# Side-chain swaps in a minibinder against a short-chain dehydrogenase/reductase

The target was a short-chain dehydrogenase/reductase from leotiomyceta.

Target sequence: MVSFNPKRDIPALDGKVILVTGGNIGLGKQSVLEFSRHGPEQVWLAARNLDKAKAAADEIKQQVPDAPIKLLELDLSSFESVKRAAQTFSAGSDRLDILMLNAGIMAAPPGLSKDGYEIQFGTNHMGHALLTKLLLPILERTARSGPDADVRIVSLSSRGHMLAPKGGIQFDSLKTRADSLGAYGRYGQSKLSNILFARQLAQLYPQFTVSAIHPGMVRTNLLSGATGSPLMQMVFNLSRALRVASPVEKGALNQLWASVSKDVKSGEYYEPVGVGGSATVHGKDDDLAQKLWDWTEKELAEHAA

Starting binder sequence: DEIYREFFREAKAKKSKNLEIRMHLIMYDDFVDYVDNFGDVPDDRVELIFSFFLIAYYALEAKAKR

Co-folded model of the target and the binder:
């Protein structure tokens, strides 16, 4: 993997505005902390629960007293919440330099988002797709703001995208509970969607640098609330207890690298840090990426107008 | 160490369709990547975790045969 040290290798971020979804805990919180050390204009910490967002910001400010953190309420399972968050952000900033699409859920019980999408797909992909769509005017304006503009969109995916069902995306499952896919099949489908979204966005907006990344197995609460195998929970918990799972500082390296490195190839999937080329055949499928994009745009049309 | 790595190389080559086994093998690959790239885990802990991955693999394989 590529060597990356956030304190040394993140450049000065003067004048830059950053938005991190799921910024109150885990990898998102670590990313907000590391960005704050480099003098950004604003770092927007987006989270579902504002009390937890405030607590996370206070903890970061103990380490970085001048951290320019703005709180943003955002529930990615609700288009209404995404629209309000986009309006609040747009009222508070004229630019967006780094959009880190970090939030996600894994192996949730079968269910639907508030807008009728399978809950993992609805949260991990549709919520982020709408947020990005509503912020495109600001992202485009930032990309043309000067010769040094460097607009980054980082989509968190997973090695688990290889668990996606046959064909990659089962389109007839996306507005159902998708019980037959199982918790990991639904997860894999949503994380493949994160790769495909980044791939197509990069094709359509060459003025952005867009990437998907895998953070590795990290000491986080990602599996909390999952209905996955008890055996996998046991192995994960033993790995944490024996300190062989990645701490959040190491787990955040890939998304931080993707946010700032000049070596990022737009549209690529990185697993591990800085190493491209390991997406499945479905994750490299331009036709599938376009199909998912067109499907997503049709579903979002009534919400972005 | 090398005995476990060879076992799991062969296990991955079987290309199981069972999602629990496939997820287990993904967790194994993440563990190996962590050990190989950061090197801050004592050898006795590495061997212990390998043995748990092996035990859990056999249990998942037995469950899949039901």
């Amino acid at each position: 993997m590529v060597s990356f040290n956030p304190k040394r290798d993140i450049p000065a971020l003067d004048g830059k505005v950053i938005l991190v979804t799921g910024g109150n805990i885990g990898l998102g919180k670590q990313s907000v902390l590391e960005f704050s050390r480099h003098g950004p204009e604003q770092v927007w910490l987006a989270a579902r629960n504002l009390d937890k967002a405030k607590a996370a910001a206070d903890e970061i400010k103990q380490q970085v007293p001048d951290a320019p953190i703005k709180l943003l309420e955002l529930d990615l399972s609700s288009f209404e919440s995404v629209k309000r968050a986009a309006q609040t952000f747009s009222a508070g900033s004229d630019r967006l330099d780094i959009l880190m699409l970090n939030a996600g859920i894994m192996a949730a019980p079968p269910g639907l988002s508030k807008d009728g999408y399978e809950i993992q797909f609805g949260t991990n992909h549709m919520g982020h797709a709408l947020l990005t769509k509503l912020l495109l005017p600001i992202l485009e304006r930032t990309a043309r703001s000067g010769p040094d503009a460097d607009v980054r969109i980082v989509s968190l995916s997973s090695r688990g995208h290889m668990l996606a069902p046959k064909g990659g995306i089962q389109f007839d499952s996306l507005k159902t509970r998708a019980d037959s896919l199982g918790a990991y099949g639904r997860y894999g489908q949503s994380k493949l969607s994160n790769i495909l979204f980044a791939r197509q966005l990069a094709q359509l907006y060459p003025q952005f640098t867009v990437s998907a990344i895998h953070p590795g197995m990290v000491r986080t609460n990602l599996l909390s609330g999952a209905t996955g195998s008890p055996l996998m929970q046991m192995v994960f918990n033993l790995s944490r207890a024996l300190r062989v799972a990645s701490p959040v500082e190491k787990g955040a390296l890939n998304q931080l690298w993707a946010s700032v490195s000049k070596d990022v190839k737009s549209g690529e999937y990185y697993e591990p840090v800085g190493v491209g080329g390991s997406a499945t055949v479905h994750g490299k499928d331009d036709d599938l990426a376009q199909k998912l994009w067109d499907w997503t745009e049709k579903e979002l049309a009534e919400h972005a107008a | 160490d090398e005995i476990y790595r060879e076992f799991f190389r062969e296990a991955k080559a079987k290309k199981s369709k069972n999602l629990e086994i496939r997820m287990h093998l993904i967790m194994y690959d993440d563990f190996v990547d962590y050990v190989d790239n950061f090197g801050d885990v004592p050898d006795d802990r590495v061997e212990l975790i390998f043995s748990f991955f092996l035990i859990a693999y056999y249990a998942l394989e037995a469950k899949a045969k039901r």

Every structure, and every effect on binding reported here, was a computational estimate rather than a measurement.

## The C-terminal half of binder helix 2

The first variant, F38R, replaced a phenylalanine in binder helix 2 that lay against target M1, K250 and L253. The prediction classed the swap as affinity-reducing. No reliable binding geometry emerged, but a positive charge may have been unwelcome beside target K250.

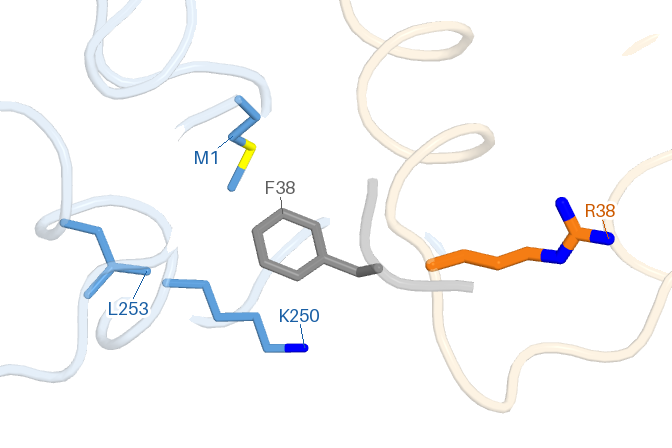
F38R beside target M1, K250 and L253, with the old side chain gray, the new one orange and target residues blue. Here and below, any dashes link polar atoms that lie close in one sampled model; a bond that most other predictions lack is treated as absent in the text.

F38Q put a neutral amide in place of the same ring. This variant was expected to bind more weakly than the running best, still the starting design. Its placement was also uncertain, but charge alone evidently could not explain both losses.

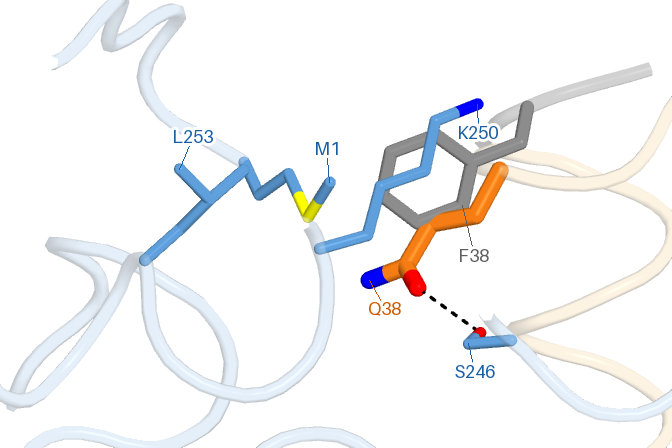
F38Q with target M1, S246, K250 and L253.

F38P exchanged that ring for proline, and our model estimated that this diminished binding. The complex was poorly defined. Proline can disrupt a helix, although the simplest inference from all three swaps was that this patch preferred a large nonpolar side chain.

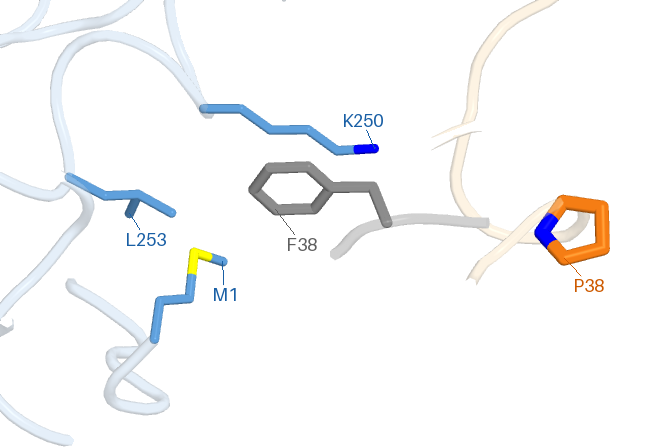
F38P laid onto the earlier design's pose, with target M1, K250 and L253.

D29W replaced a mid-helix aspartate that rested against target R159. It was classified computationally as affinity-reducing. Its contacts could not be trusted, but a bulky indole plausibly suited the arginine less well than a small acid did.

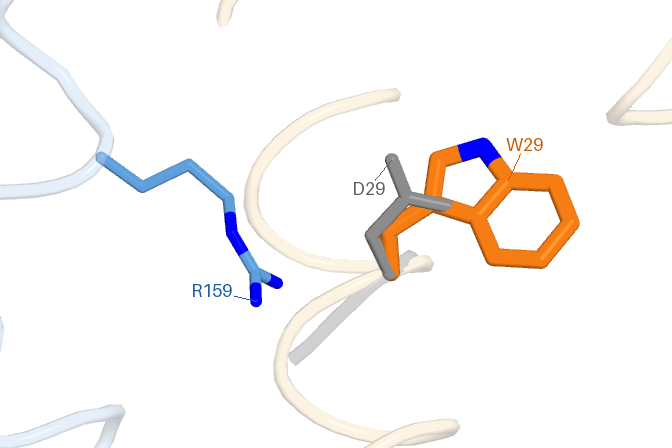
D29W with target R159.

D30E lengthened an aspartate that formed a salt bridge with target R159, hydrogen-bonded to target H214 and the M217 backbone, and touched G216 and M217. Binding was predicted to be weaker than for the running best. No dependable pose was found. Since the charge was retained, this polar network probably required the shorter reach of aspartate.

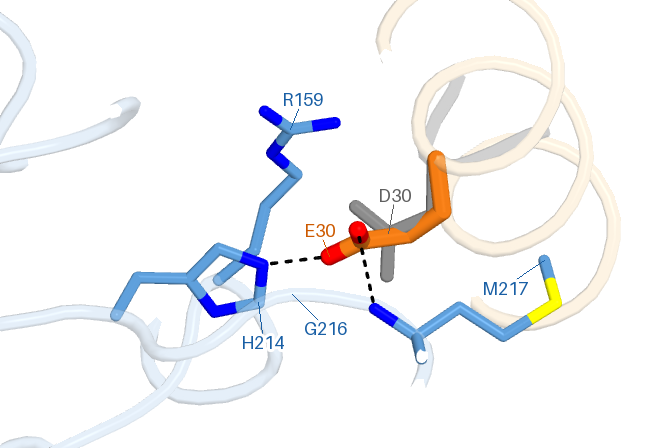
D30E with target R159, H214, G216 and M217.

Y34F removed the hydroxyl from a tyrosine lying on target S246 and P247. Our model estimated that the swap reduced binding, and it could not place the variant with confidence. The hydroxyl appeared to matter, although the earlier contacts did not show why.

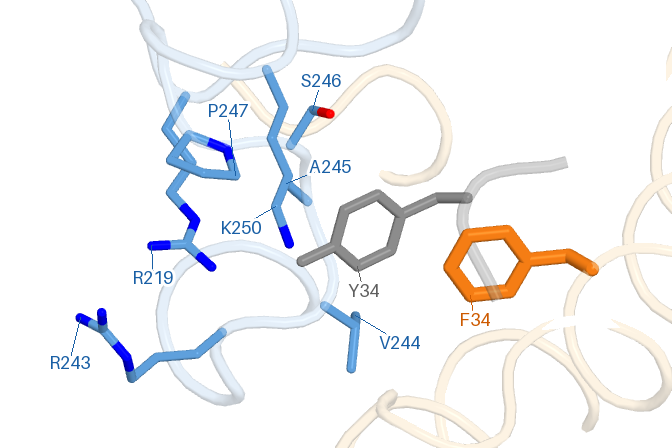
Y34F laid onto the earlier design's pose, with nearby target residues including S246, P247 and K250.

## The N-terminal turns of binder helix 2

E20D+R22Q+P42S altered two helix positions and a loop. Binder E20 had hydrogen-bonded to target S229, binder R22 had touched target L163 and hydrogen-bonded to the M162 backbone, and binder P42 had made no lasting contact. The combination was predicted to be affinity-enhancing and became the running best. D20 only grazed target Y184, Q22 stayed against target L163, and S42 made no stable contact. With those hydrogen bonds lost, the contacts did not explain the gain, and no single swap could be credited.

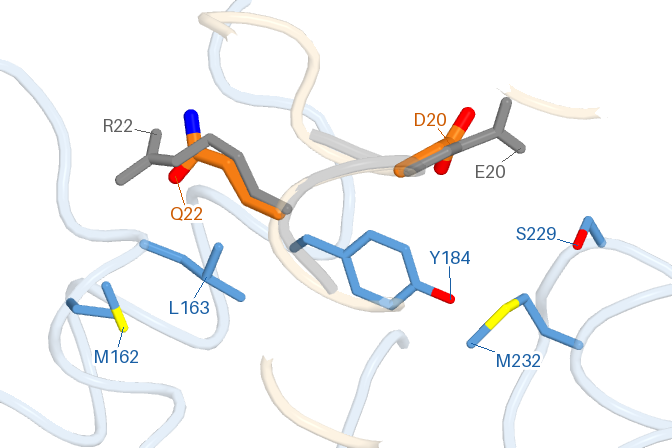
E20D+R22Q with target M162, L163, Y184, S229 and M232.

M23I replaced a methionine that, in this new background, nestled against target M106 and Y184. The variant was expected to bind far more weakly than the running best. Its position on the target was unresolved; the shorter, β-branched isoleucine perhaps could not follow the path of a flexible methionine.

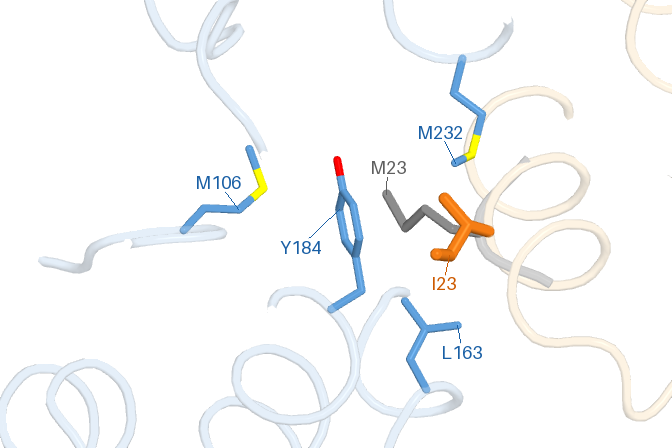
M23I with target M106, L163, Y184 and M232.

Q22M made the side chain beside target L163 nonpolar. Our model estimated that this sharply diminished binding, and it offered no credible arrangement of the complex. Despite the neighbouring leucine, this position may have favored a polar tip, which both arginine and glutamine had supplied.

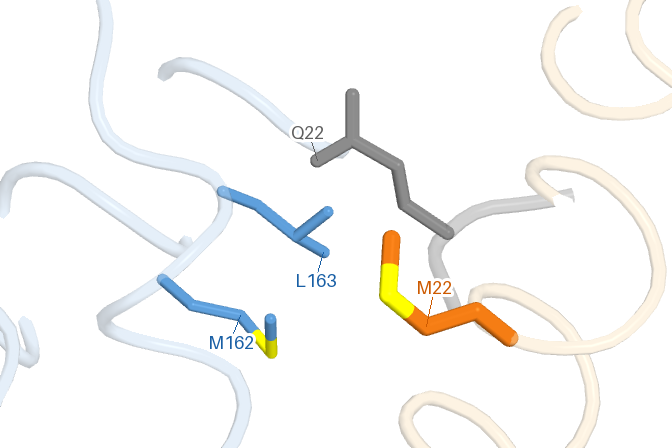
Q22M with target M162 and L163.

## The middle of binder helix 2

F31Y added a hydroxyl to a ring that had touched target V244 in the starting design but had no persistent contact in the running best. The prediction classed it as strongly affinity-enhancing, and it was carried forward. Y31 settled against target V244, while the distant binder D20 gained hydrogen bonds to target Y184 and to the side chain and backbone of S229. The tyrosine may therefore have helped seat the whole helix.

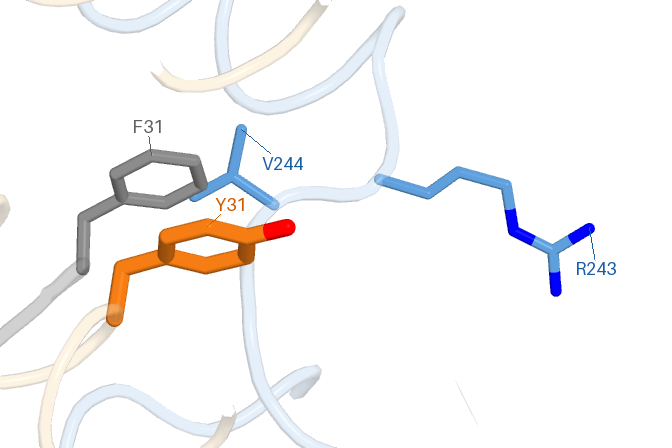
F31Y with target R243 and V244.

M27F+D29W+D33Y introduced three aromatic residues. Binder M27 had lain against target M217 and F236, while binder D29 and D33 had formed salt bridges with target R159. Predicted binding was far weaker than for the running best, with no trustworthy pose. Loss of the acids around the arginine was a likely contributor, consistent with D29W alone, but the shares of the three swaps could not be separated.

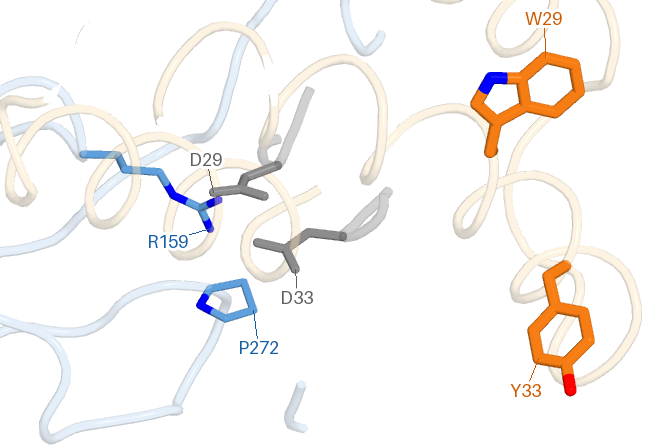
D29W+D33Y laid onto the earlier design's pose, with target R159 and P272.

Y28F took the hydroxyl from a tyrosine that did not consistently reach the target. Our model estimated that binding declined. F28 likewise lacked a steady partner, but F52 in binder helix 3 lost its contact with target V244, suggesting an indirect effect on how the binder's helices sat together.

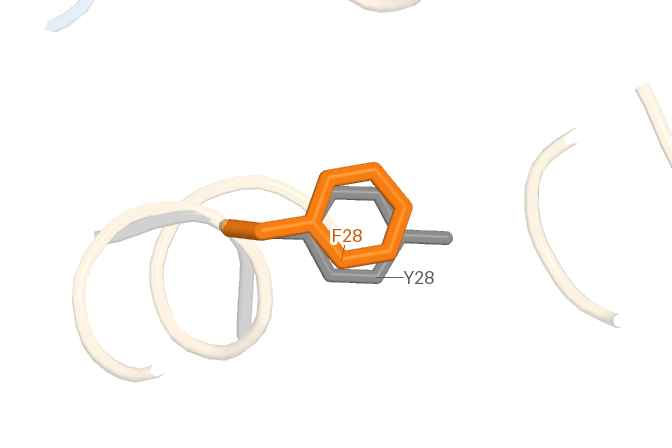
Y28F, with no target residue close enough to be drawn.

## The surface around target S229 and M232

D20E+Y31A+F53L changed the aspartate that hydrogen-bonded to target Y184 and S229 and touched M232, along with two binder rings, in helices 2 and 3, that met target V244. The variant was computed to be affinity-reducing. E20 kept the bonds to target S229 and still touched Y184 and M232, but lost the hydrogen bond to Y184. Neither A31 nor L53 held a stable contact. Among other shifts, binder I49 left target L242, and binder R45 approached the like-charged target R219. Any of these changes could have contributed.

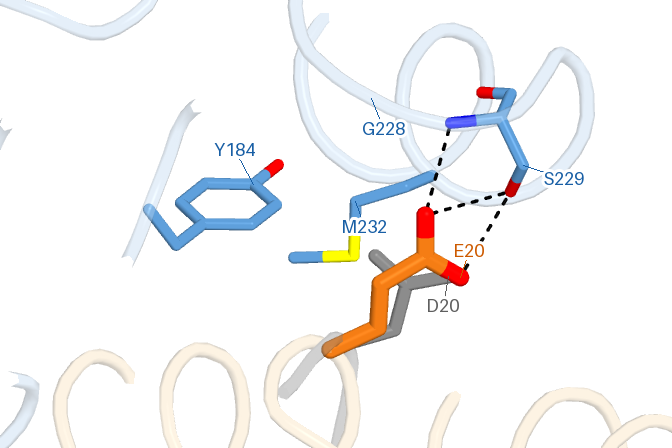
D20E from the combined variant, with target Y184, G228, S229 and M232.

D20E alone lengthened the same hydrogen-bonding aspartate while leaving both rings intact. This variant was expected to bind far more weakly than the running best, and it could not be positioned reliably. The shorter acid probably fitted better between target Y184 and S229. The contacts did not reveal why the loss was milder in the preceding combination.

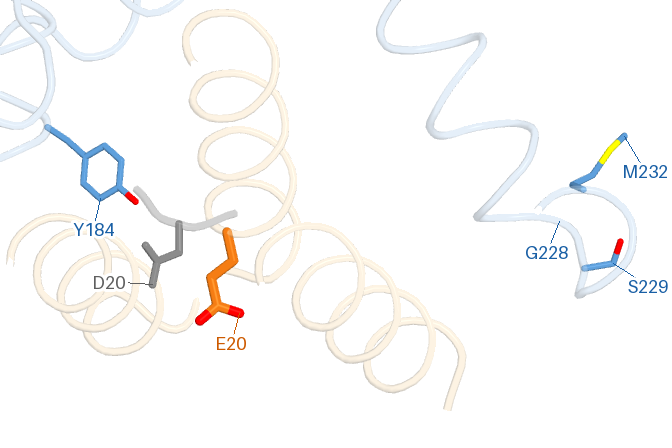
D20E alone, with target Y184, G228, S229 and M232.

D20S+I26V+F38V shrank that aspartate and two nonpolar residues: binder I26, which lay across target R159, M162 and L163, and binder F38, which met target M1, K250 and L253. Our model estimated that binding fell steeply. The binding mode was left uncertain. Smaller side chains may have loosened several points along the helix, though none could be singled out.

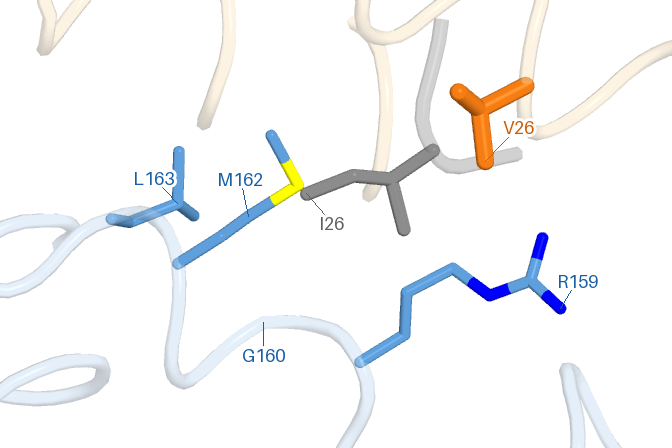
I26V laid onto the earlier design's pose, with target R159, G160, M162 and L163.

H24L replaced a helix 2 histidine that only brushed target M232 and V235. The swap was predicted to be affinity-enhancing and was retained. L24 touched the same residues just as lightly, while binder D30 gained packing against target H214, and binder D33 against target P272. Leucine may have better suited these nonpolar surroundings or stabilized the helix.

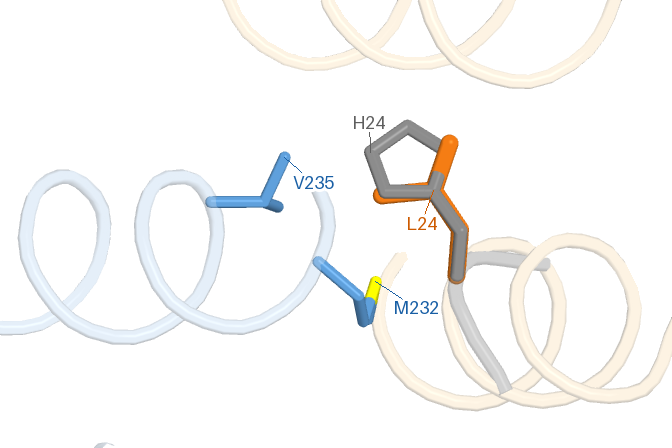
H24L with target M232 and V235.

## The interface as a whole

The overall best design carried E20D+R22Q+H24L+F31Y+P42S. Its interface was modelled with confidence, and it was predicted to bind far better than the starting design.

Final binder sequence: DEIYREFFREAKAKKSKNLDIQMLLIMYDDYVDYVDNFGDVSDDRVELIFSFFLIAYYALEAKAKR

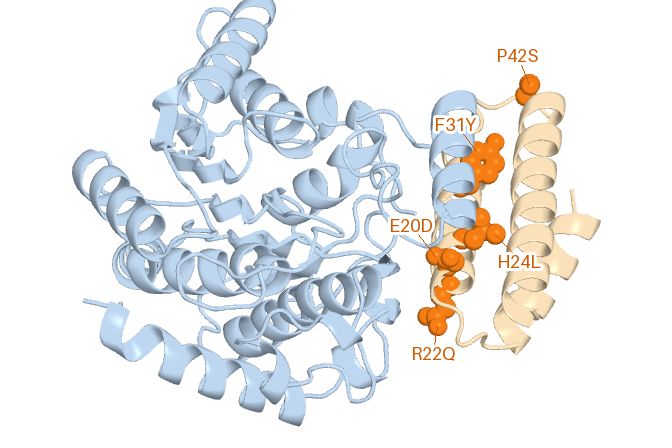
The final complex, with the target pale blue, the binder pale orange and the side chains that differ from the start as orange spheres.

The predictions favored a binder whose helix 2 presented short acids: D20 toward target Y184 and S229, and D29, D30 and D33 around target R159, with D30 also reaching target H214 and the M217 backbone. Alongside these, they favored a polar residue at binder position 22, a flexible methionine at 23, leucine at 24, tyrosines at 28, 31 and 34, and a large nonpolar ring at 38. Binder I26 and M27 added hydrophobic packing, as did I49, F52, F53 and L60 of helix 3 along the target stretch from L231 to V244, although none of these was varied alone.

The predictions disfavored lengthening the binder's acids at 20 or 30, placing an aromatic residue at 29, putting β-branched isoleucine at 23 or methionine at 22, removing the tyrosine hydroxyls, and giving up the ring at 38.